# Tuning an antibody against a Rhodobacterales heme-binding protein

The antibody Fv studied here covers a largely helical surface of a heme-binding protein from Rhodobacterales, where acidic side chains mingle with a few basic and nonpolar ones. All structures and binding effects are predictions from evaluating modelled interfaces, and none is measured.

Target: MSNLKTIATERDQCAEAVIARLEEALEHARKNPQAAVSIFTMGRDGVLSHGHTCDSTVHLVGMIEMQKSEIMTSWGDD

Starting design: VH: QVQLQESGPGLVAPSQSLSITCTVSGFSLTTKDVNWVRQPPGKGLEWLGMIAALGRTTYNSALKSRLSISKDNSKSQVFLKMNSLHTDDTARYYCARETFPYLDYWGQGTTLTVSS VL: DIVLTQSPASLSASVGETVTITCRASGNIYGSLAWYQQKQGKSPQLLVYYASTLADGVPSRFSGSGSGTQYSLKINSLQPEDFGSYYCQHHSSFRFTFGGGTKLEIK

Here is the predicted structure of the unmutated complex.
Amino acid sequence: MSNLKTIATERDQCAEAVIARLEEALEHARKNPQAAVSIFTMGRDGVLSHGHTCDSTVHLVGMIEMQKSEIMTSWGDD
Amino acid sequence: QVQLQESGPGLVAPSQSLSITCTVSGFSLTTKDVNWVRQPPGKGLEWLGMIAALGRTTYNSALKSRLSISKDNSKSQVFLKMNSLHTDDTARYYCARETFPYLDYWGQGTTLTVSS
Amino acid sequence: DIVLTQSPASLSASVGETVTITCRASGNIYGSLAWYQQKQGKSPQLLVYYASTLADGVPSRFSGSGSGTQYSLKINSLQPEDFGSYYCQHHSSFRFTFGGGTKLEIK
């Protein structure tokens, strides 16, 4: 029973953090018109969703590879 | 209203440890990342590390072996610990809130003096 | 890791002058650069982010520019409140780097 509450609390905190990050990105885009975006989400059930808009798929792939590289470079910090 | 406030020991001897607390208000630590930055007297800003909303930590690679950042979401507190202090660690220590991708609110800072 | 080199390290100017401060990155940072102002005895404050976007409440006499490895902060018609130190900063995936700073003093 306490383990089930702890798991639900952690999932709710994660969902709140996801929403907060999306709200920050939306505010940025409203203040600063953007030329491209790529979004990747995973539902609690493990279902993946993605979408993008861009005028150049070369630029989009470059953005994705840069983010992937930066995330992988940070793996040693934890 | 967003506020951050640092509190620390002020004066510490070399080889001992530093513990600084950042108390925040006006936002939740469960949704915002917090960064630590220091400034030696008369010198520039040096990023120390951060703790993310979900608890991931990242550190300045040159200081990584001596740093630990943690938080207590329910107390709205972020903690900086630094071991094996040197006189070169004398600085003003700041905590700052990150709003994608910049530091929009800073505390007043607290001064640490490491003196032998 | 990206290294940011600011120049000049210090600068004297008079009220009403226009000054330019530069920040050079050790590699392409694609405009991911912010500028902070620190008045003496105060905490830093955000001025510019994404190289050229002014933060809320920042006077239009400030402007940022640049691309690639070269970035600039320009201050038109200096006011007494503009004297202090200026820092550039790069953010990359959970890591921050600051430039060495530029101290702007009254001539």
């Amino acid at each position: 029973m306490s383990n089930l509450k702890t798991i639900a609390t952690e999932r709710d905190q994660c969902a709140e953090a996801v929403i907060a990050r999306l709200e920050e990105a939306l505010e940025h885009a409203r203040k600063n018109p953007q030329a491209a975006v790529s979004i990747f989400t995973m539902g609690r059930d493990g279902v993946l969703s993605h979408g993008h808009t861009c005028d150049s798929t070369v630029h989009l792939v470059g953005m994705i590879e840069m983010q992937k590289s930066e995330i992988m470079t940070s793996w040693g910090d934890d | 209203q967003v506020q951050l406030q640092e509190s620390g020991p002020g004066l510490v001897a070399p080889s001992q440890s530093l513990s600084i607390t950042c108390t925040v208000s006006g936002f939740s630590l469960t949704t915002k990342d917090v960064n630590w930055v220091r400034q030696p007297p008369g010198k520039g800003l040096e990023w120390l590390g951060m703790i993310a909303a979900l608890g991931r930590t990242t550190y300045n690679s040159a200081l990584k072996s001596r740093l630990s950042i943690s938080k207590d979401n329910s107390k709205s507190q972020v903690f900086l610990k630094m071991n094996s202090l040197h006189t070169d660690d004398t600085a003003r220590y700041y905590c700052a809130r990150e709003t994608f991708p910049y530091l929009d609110y800073w505390g007043q800072g607290t001064t640490l003096t490491v003196s032998s | 890791d990206i290294v940011l080199t600011q120049s000049p390290a210090s600068l004297s100017a008079s009220v009403g002058e226009t000054v330019t401060i530069t920040c050079r990155a050790s590699g392409n940072i694609y405009g991911s650069l912010a500028w902070y102002q620190q008045k003496q005895g105060k905490s830093p404050q955000l001025l510019v982010y994404y190289a050229s976007t002014l933060a809320d409440g920042v006077p239009s006499r400030f402007s940022g520019s640049g691309s690639g490895t070269q970035y600039s902060l320009k201050i038109n018609s200096l006011q007494p409140e503009d004297f202090g130190s200026y820092y550039c900063q790069h953010h990359s995936s959970f890591r921050f780097t600051f430039g060495g700073g530029t101290k702007l003093e009254i001539k």

Numbering runs sequentially along each chain, without an antibody scheme. Binder residues are marked heavy or light, and unmarked residues belong to the target. Each trial edits the best design so far, called the template, and is compared with it.

## Trial 1

Heavy Tyr59Arg with light Tyr30Val/Tyr49Glu improves predicted binding and becomes the template. Heavy Arg59, in CDR-H2, forms a salt bridge to Asp78 where tyrosine had no steady contact. Light Glu49, in the framework, trades a hydrogen bond to Asn32 for a salt bridge to Lys31, while light Val30 keeps the Met66 contact. The new charge pairs plausibly help.

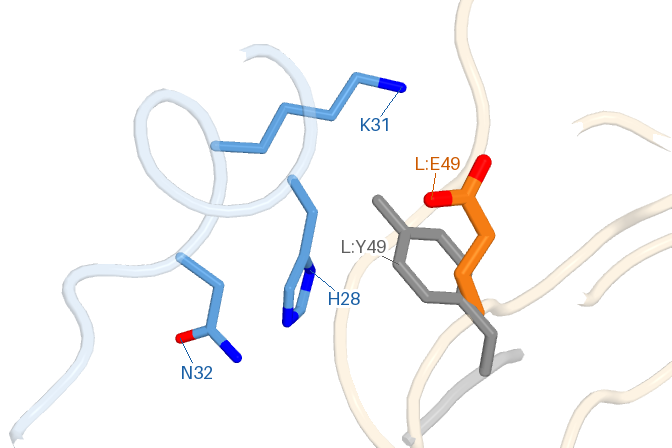
Light Tyr49Glu near His28, Lys31 and Asn32, with the old side chain gray, the new one orange and target residues blue. Each close-up shows one of several predicted models, with close polar atoms joined by dashes; the description keeps to bonds found in a majority of the models.

## Trial 2

Light Tyr50Lys/Thr53Val ranks far worse and is dropped. These CDR-L2 positions previously rested against His28 and Lys31. Lysine might be repelled by Lys31, and valine lacks threonine's hydroxyl, but the complex cannot be modelled reliably, so both explanations are guesses.

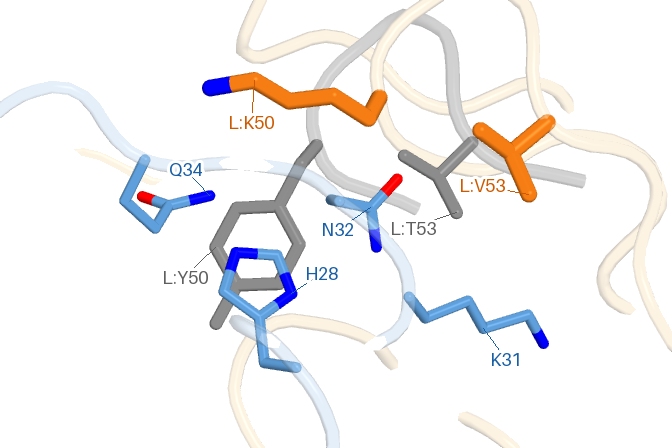
Light Tyr50Lys/Thr53Val beside His28, Lys31, Asn32 and Gln34.

## Trial 3

Heavy Thr57Lys/Phe100Trp ranks better, and both edits are kept. In CDR-H3, heavy Trp100 retains phenylalanine's Arg21 contact and backbone hydrogen bond to Glu24, and its larger ring also covers Glu24, Ala25 and His28. That broader fit may explain the gain, although heavy Lys57 also adds a backbone hydrogen bond to Asp78. Heavy Arg59 shifts from Asp78 to the Asp77 backbone.

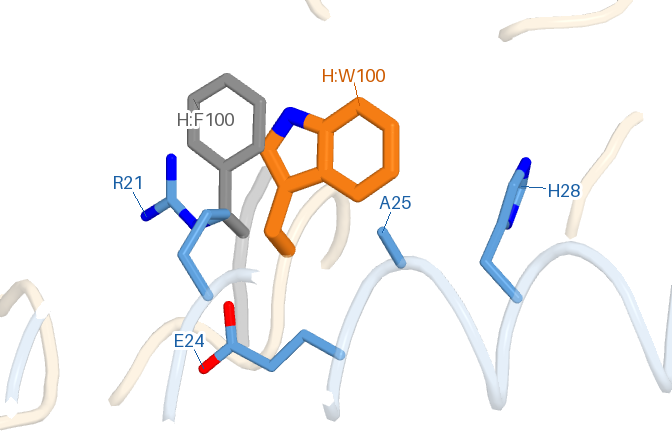
Heavy Phe100Trp among Arg21, Glu24, Ala25 and His28.

## Trial 4

Predicted binding is reduced by heavy Leu54Glu with light Thr53Leu, so the template stays. Heavy Leu54, in CDR-H2, sits against Cys14 and Ala17, a nonpolar patch that glutamate only grazes. Light Leu53 still touches Asn32 but cannot keep threonine's hydrogen bond to it. Either loss could matter.

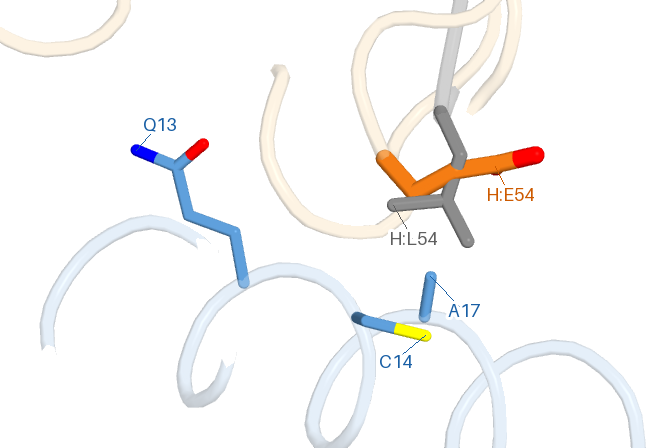
Heavy Leu54Glu beside Gln13, Cys14 and Ala17.

## Trial 5

Heavy Lys32Arg/Leu54Met with light Tyr50Phe leaves predicted binding essentially unchanged and is not adopted. Heavy Arg32 preserves the salt bridge to Glu24, and heavy Met54 covers the same patch as leucine. Light Phe50 keeps His28 but loses the Asn32 contact and the hydrogen bond to Gln34, at no evident net cost.

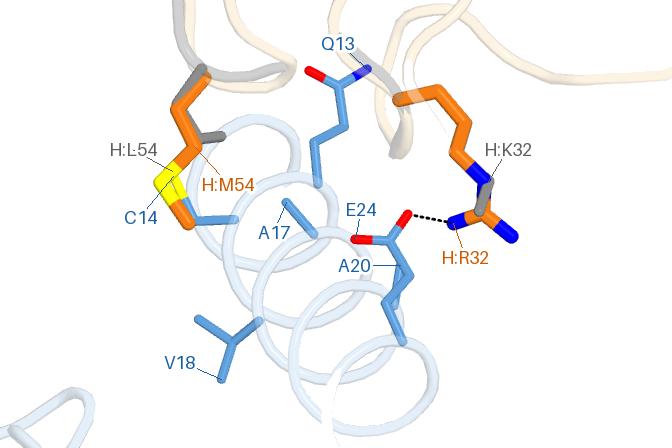
Heavy Lys32Arg/Leu54Met with Gln13, Cys14, Ala17, Val18, Ala20 and Glu24.

## Trial 6

Heavy Thr30Tyr with light Arg95His ranks about level, and the template stands. Heavy Tyr30, in CDR-H1, touches Gln13 as threonine did. Light His95, in CDR-L3, gives up arginine's salt bridge to Asp77, suggesting that this pair is dispensable unless the tyrosine compensates.

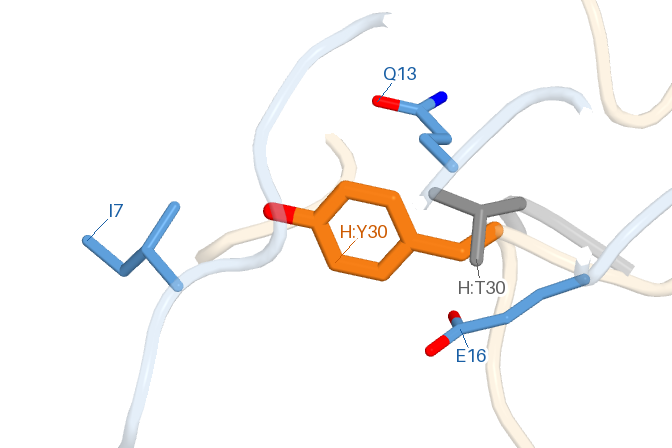
Heavy Thr30Tyr near Ile7, Gln13 and Glu16.

## Trial 7

Predicted binding is about the same with heavy Leu54Met and light Tyr50Ser, so neither is kept. Methionine again stands in for leucine against Cys14 and Ala17. Light Ser50 loses His28 and Gln34 but hydrogen-bonds to Asn32, so this position apparently does not require a ring.

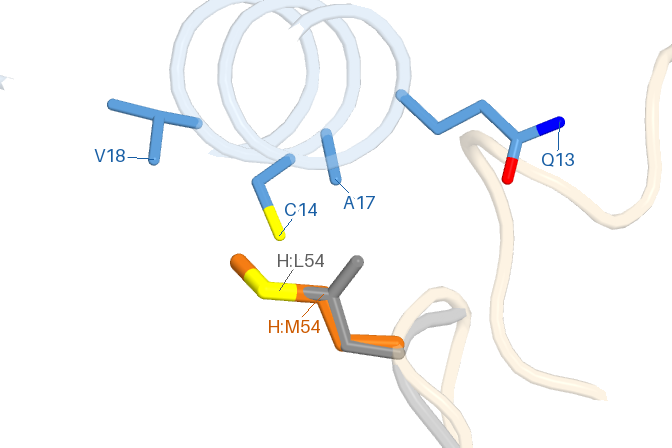
Heavy Leu54Met beside Gln13, Cys14, Ala17 and Val18.

## Trial 8

Heavy Thr30Trp/Arg56Lys improves predicted binding and gives a new template. Heavy Trp30 meets Gln13 as threonine did. Heavy Lys56, in CDR-H2, keeps a hydrogen bond to Ser74 but loses arginine's salt bridge to Asp78. These contacts do not explain the gain.

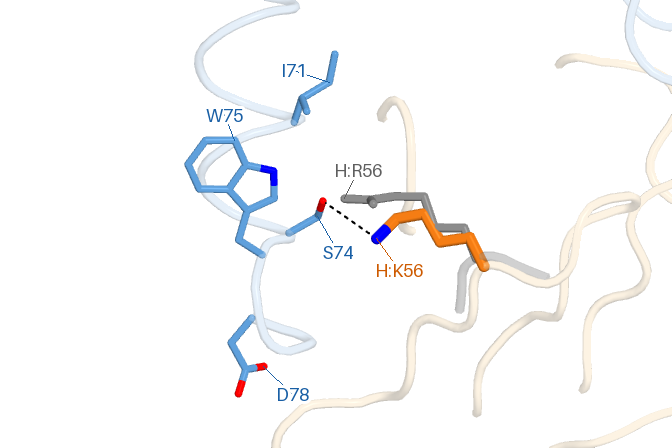
Heavy Arg56Lys near Ile71, Ser74, Trp75 and Asp78.

## Trial 9

Heavy Arg59Ser with light Ser93Trp ranks worse and is set aside. Heavy position 59 only brushes Asp77 before and after, though it loses positive charge near that acid. In CDR-L3, light Trp93 lies against Gln67 and Glu70 but forfeits serine's side-chain and backbone hydrogen bonds to Glu70. Added bulk may be a poor exchange for those bonds.

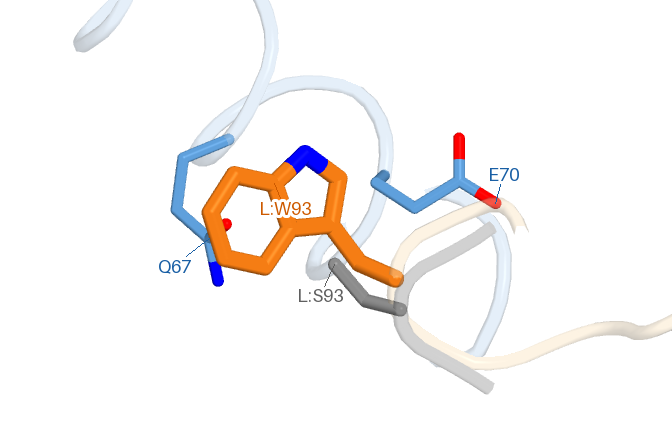
Light Ser93Trp beside Gln67 and Glu70.

## Trial 10

With heavy Thr31Arg/Thr99Tyr, predicted binding is improved, and both edits enter the template. Heavy Arg31, in CDR-H1, keeps the Glu16 and Ala20 contacts, adding a hydrogen bond to the Glu16 backbone and a salt bridge to Glu23. Heavy Tyr99, in CDR-H3, extends threonine's reach from Glu24 to Glu27. Heavy Trp30 now touches and hydrogen-bonds to Glu16. Fuller coverage of this acidic helix is a likely reason.

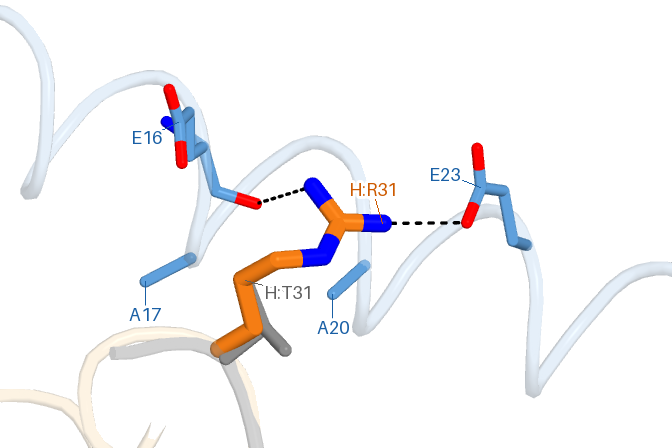
Heavy Thr31Arg among Glu16, Ala17, Ala20 and Glu23.

## Trial 11

Heavy Trp30Phe/Lys57His/Tyr99Asn reduces predicted binding and is discarded. Heavy Phe30 lacks the ring NH that bonded to Glu16, and heavy Asn99 replaces broad contact with Glu24 and Glu27 by a hydrogen bond to Glu27. Heavy His57 gains a backbone bond to Asp78, apparently too little to compensate.

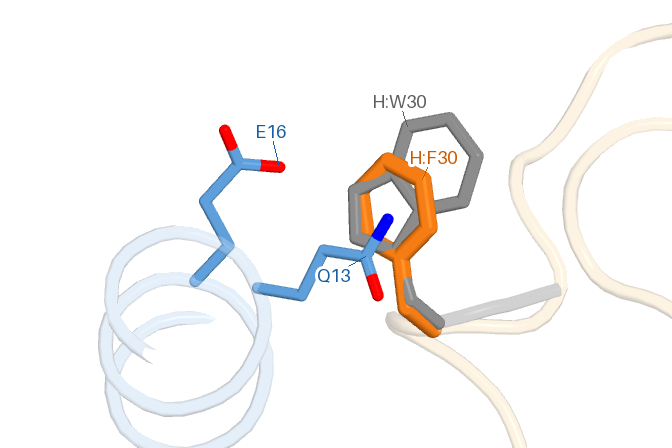
Heavy Trp30Phe beside Gln13 and Glu16.

## Trial 12

Heavy Lys57Ser/Tyr99Met ranks far worse, leaving the template in place. Heavy Met99 still touches Glu24 and Glu27, and heavy Ser57 hydrogen-bonds to Asp78, which lysine only skimmed. These contacts hardly explain so large a drop. Removing positive charge near Asp77 and Asp78 may contribute, as may lost contacts with nearby Ser74 and Gly76.

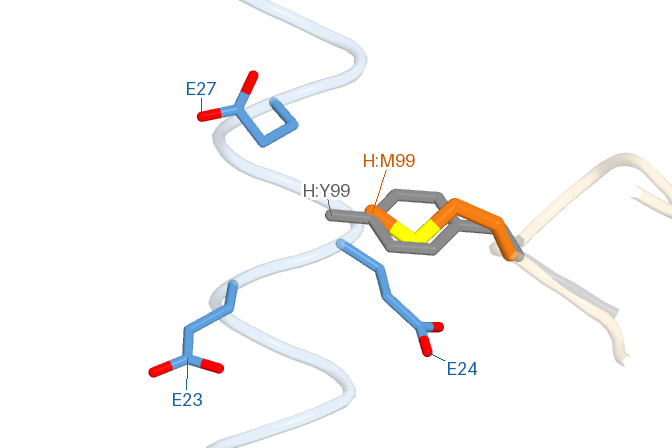
Heavy Tyr99Met near Glu23, Glu24 and Glu27.

## Trial 13

Predicted binding is sharply reduced by heavy Ala53Tyr/Leu54Tyr, and the pair is dropped. Heavy Tyr53 gains contact with Ala17, but heavy Tyr54 leaves the Cys14 and Ala17 patch, and heavy Trp30 and Arg31 lose contacts with Glu16. Two large rings may crowd CDR-H2 and disturb the neighboring loop.

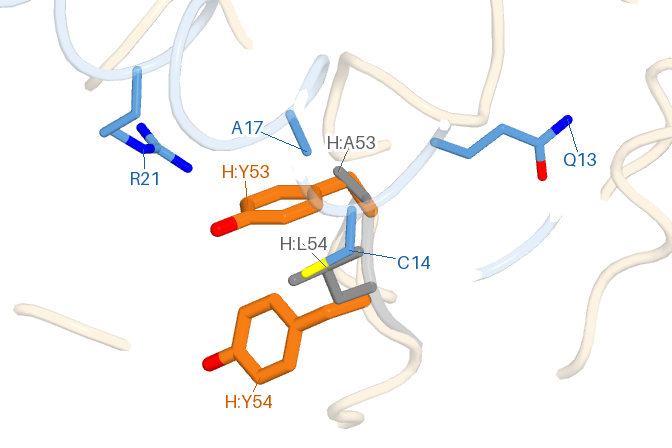
Heavy Ala53Tyr/Leu54Tyr with Gln13, Cys14, Ala17 and Arg21.

## Trial 14

Light Asp56Pro/Phe94Leu ranks much the same and is not carried forward. Light Asp56, in CDR-L2, only grazed Lys31, so little is lost when proline makes no steady contact. Light Leu94, in CDR-L3, gives up Ser74 but keeps the nonpolar contact with Ile71, which may suffice.

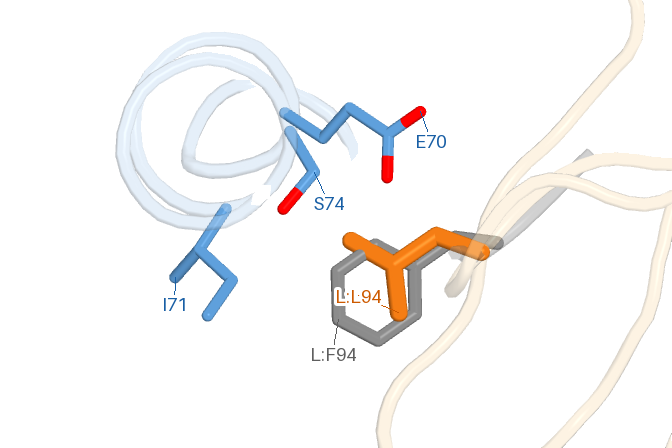
Light Phe94Leu near Glu70, Ile71 and Ser74.

## Trial 15

Heavy Tyr99Gln with light Phe94His reduces predicted binding, so the template holds. Heavy Gln99 touches Glu24 and hydrogen-bonds to Glu27, but offers no ring. Light His94 loses Ile71 and Ser74, and neighboring light Ser93 loses its hydrogen bonds to Glu70. A polar side chain probably suits Ile71 poorly.

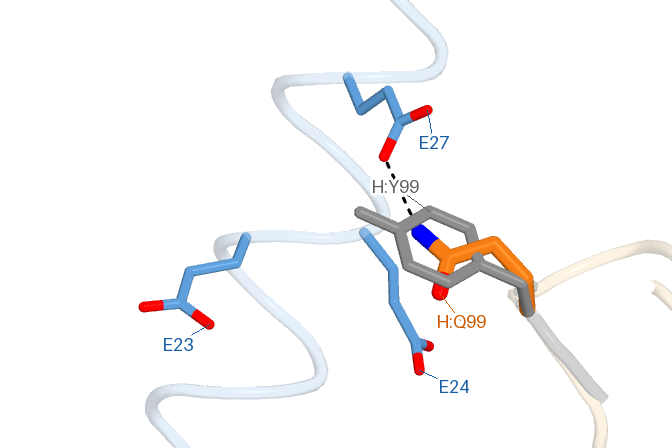
Heavy Tyr99Gln beside Glu23, Glu24 and Glu27.

## Trial 16

Heavy Lys56Asp with light Phe94Tyr ranks worse and is not kept. Heavy Asp56 loses lysine's hydrogen bonds to Ser74 and puts negative charge near Asp78. Light Tyr94 leaves Ile71 and Ser74 and only brushes Arg21. Both repulsion and a poorly accommodated hydroxyl could contribute.

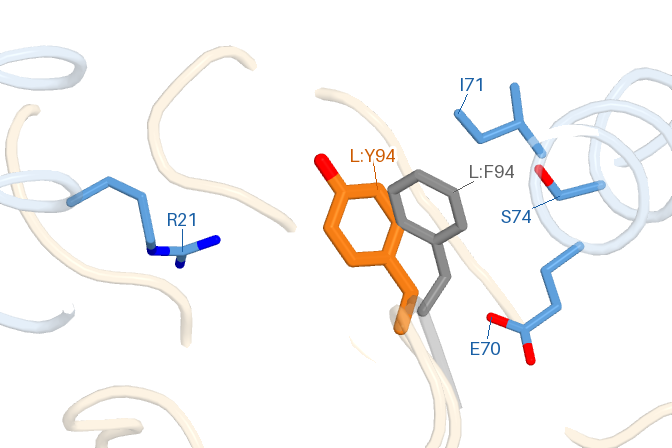
Light Phe94Tyr with Arg21, Glu70, Ile71 and Ser74.

## What the target wants from a binder

The best design comes from trial 10 and carries heavy Thr30Trp/Thr31Arg/Arg56Lys/Thr57Lys/Tyr59Arg/Thr99Tyr/Phe100Trp and light Tyr30Val/Tyr49Glu. It ranks far better than the start, with moderate confidence in its modelled interface.

Final design: VH: QVQLQESGPGLVAPSQSLSITCTVSGFSLWRKDVNWVRQPPGKGLEWLGMIAALGKKTRNSALKSRLSISKDNSKSQVFLKMNSLHTDDTARYYCAREYWPYLDYWGQGTTLTVSS VL: DIVLTQSPASLSASVGETVTITCRASGNIVGSLAWYQQKQGKSPQLLVEYASTLADGVPSRFSGSGSGTQYSLKINSLQPEDFGSYYCQHHSSFRFTFGGGTKLEIK

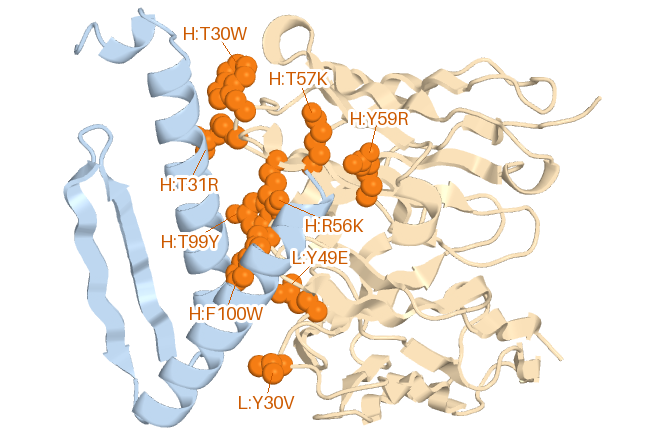
The final complex, with the target pale blue, the binder pale orange and side chains that differ from the start as orange spheres.

Because edits came in groups, individual preferences are inferences. The predictions favor complementary charges: heavy Arg31 and Lys32 facing Glu23 and Glu24, heavy Asp33 facing Arg21, light Glu49 facing Lys31, and basic CDR-H2 side chains near Asp77 and Asp78.

They also favor large aromatics along the helix from Gln13 to His28, namely heavy Trp30, Tyr99 and Trp100. The nonpolar patches prefer leucine or methionine at heavy 54 for Cys14 and Ala17, and phenylalanine or leucine at light 94 for Ile71. Small hydroxyl side chains at light 53 and 93 suit Asn32 and Glu70.

The predictions argue against acids at heavy 54 or 56, paired bulky rings at heavy 53 and 54, polar groups at light 94, and giving up the ring at heavy 99.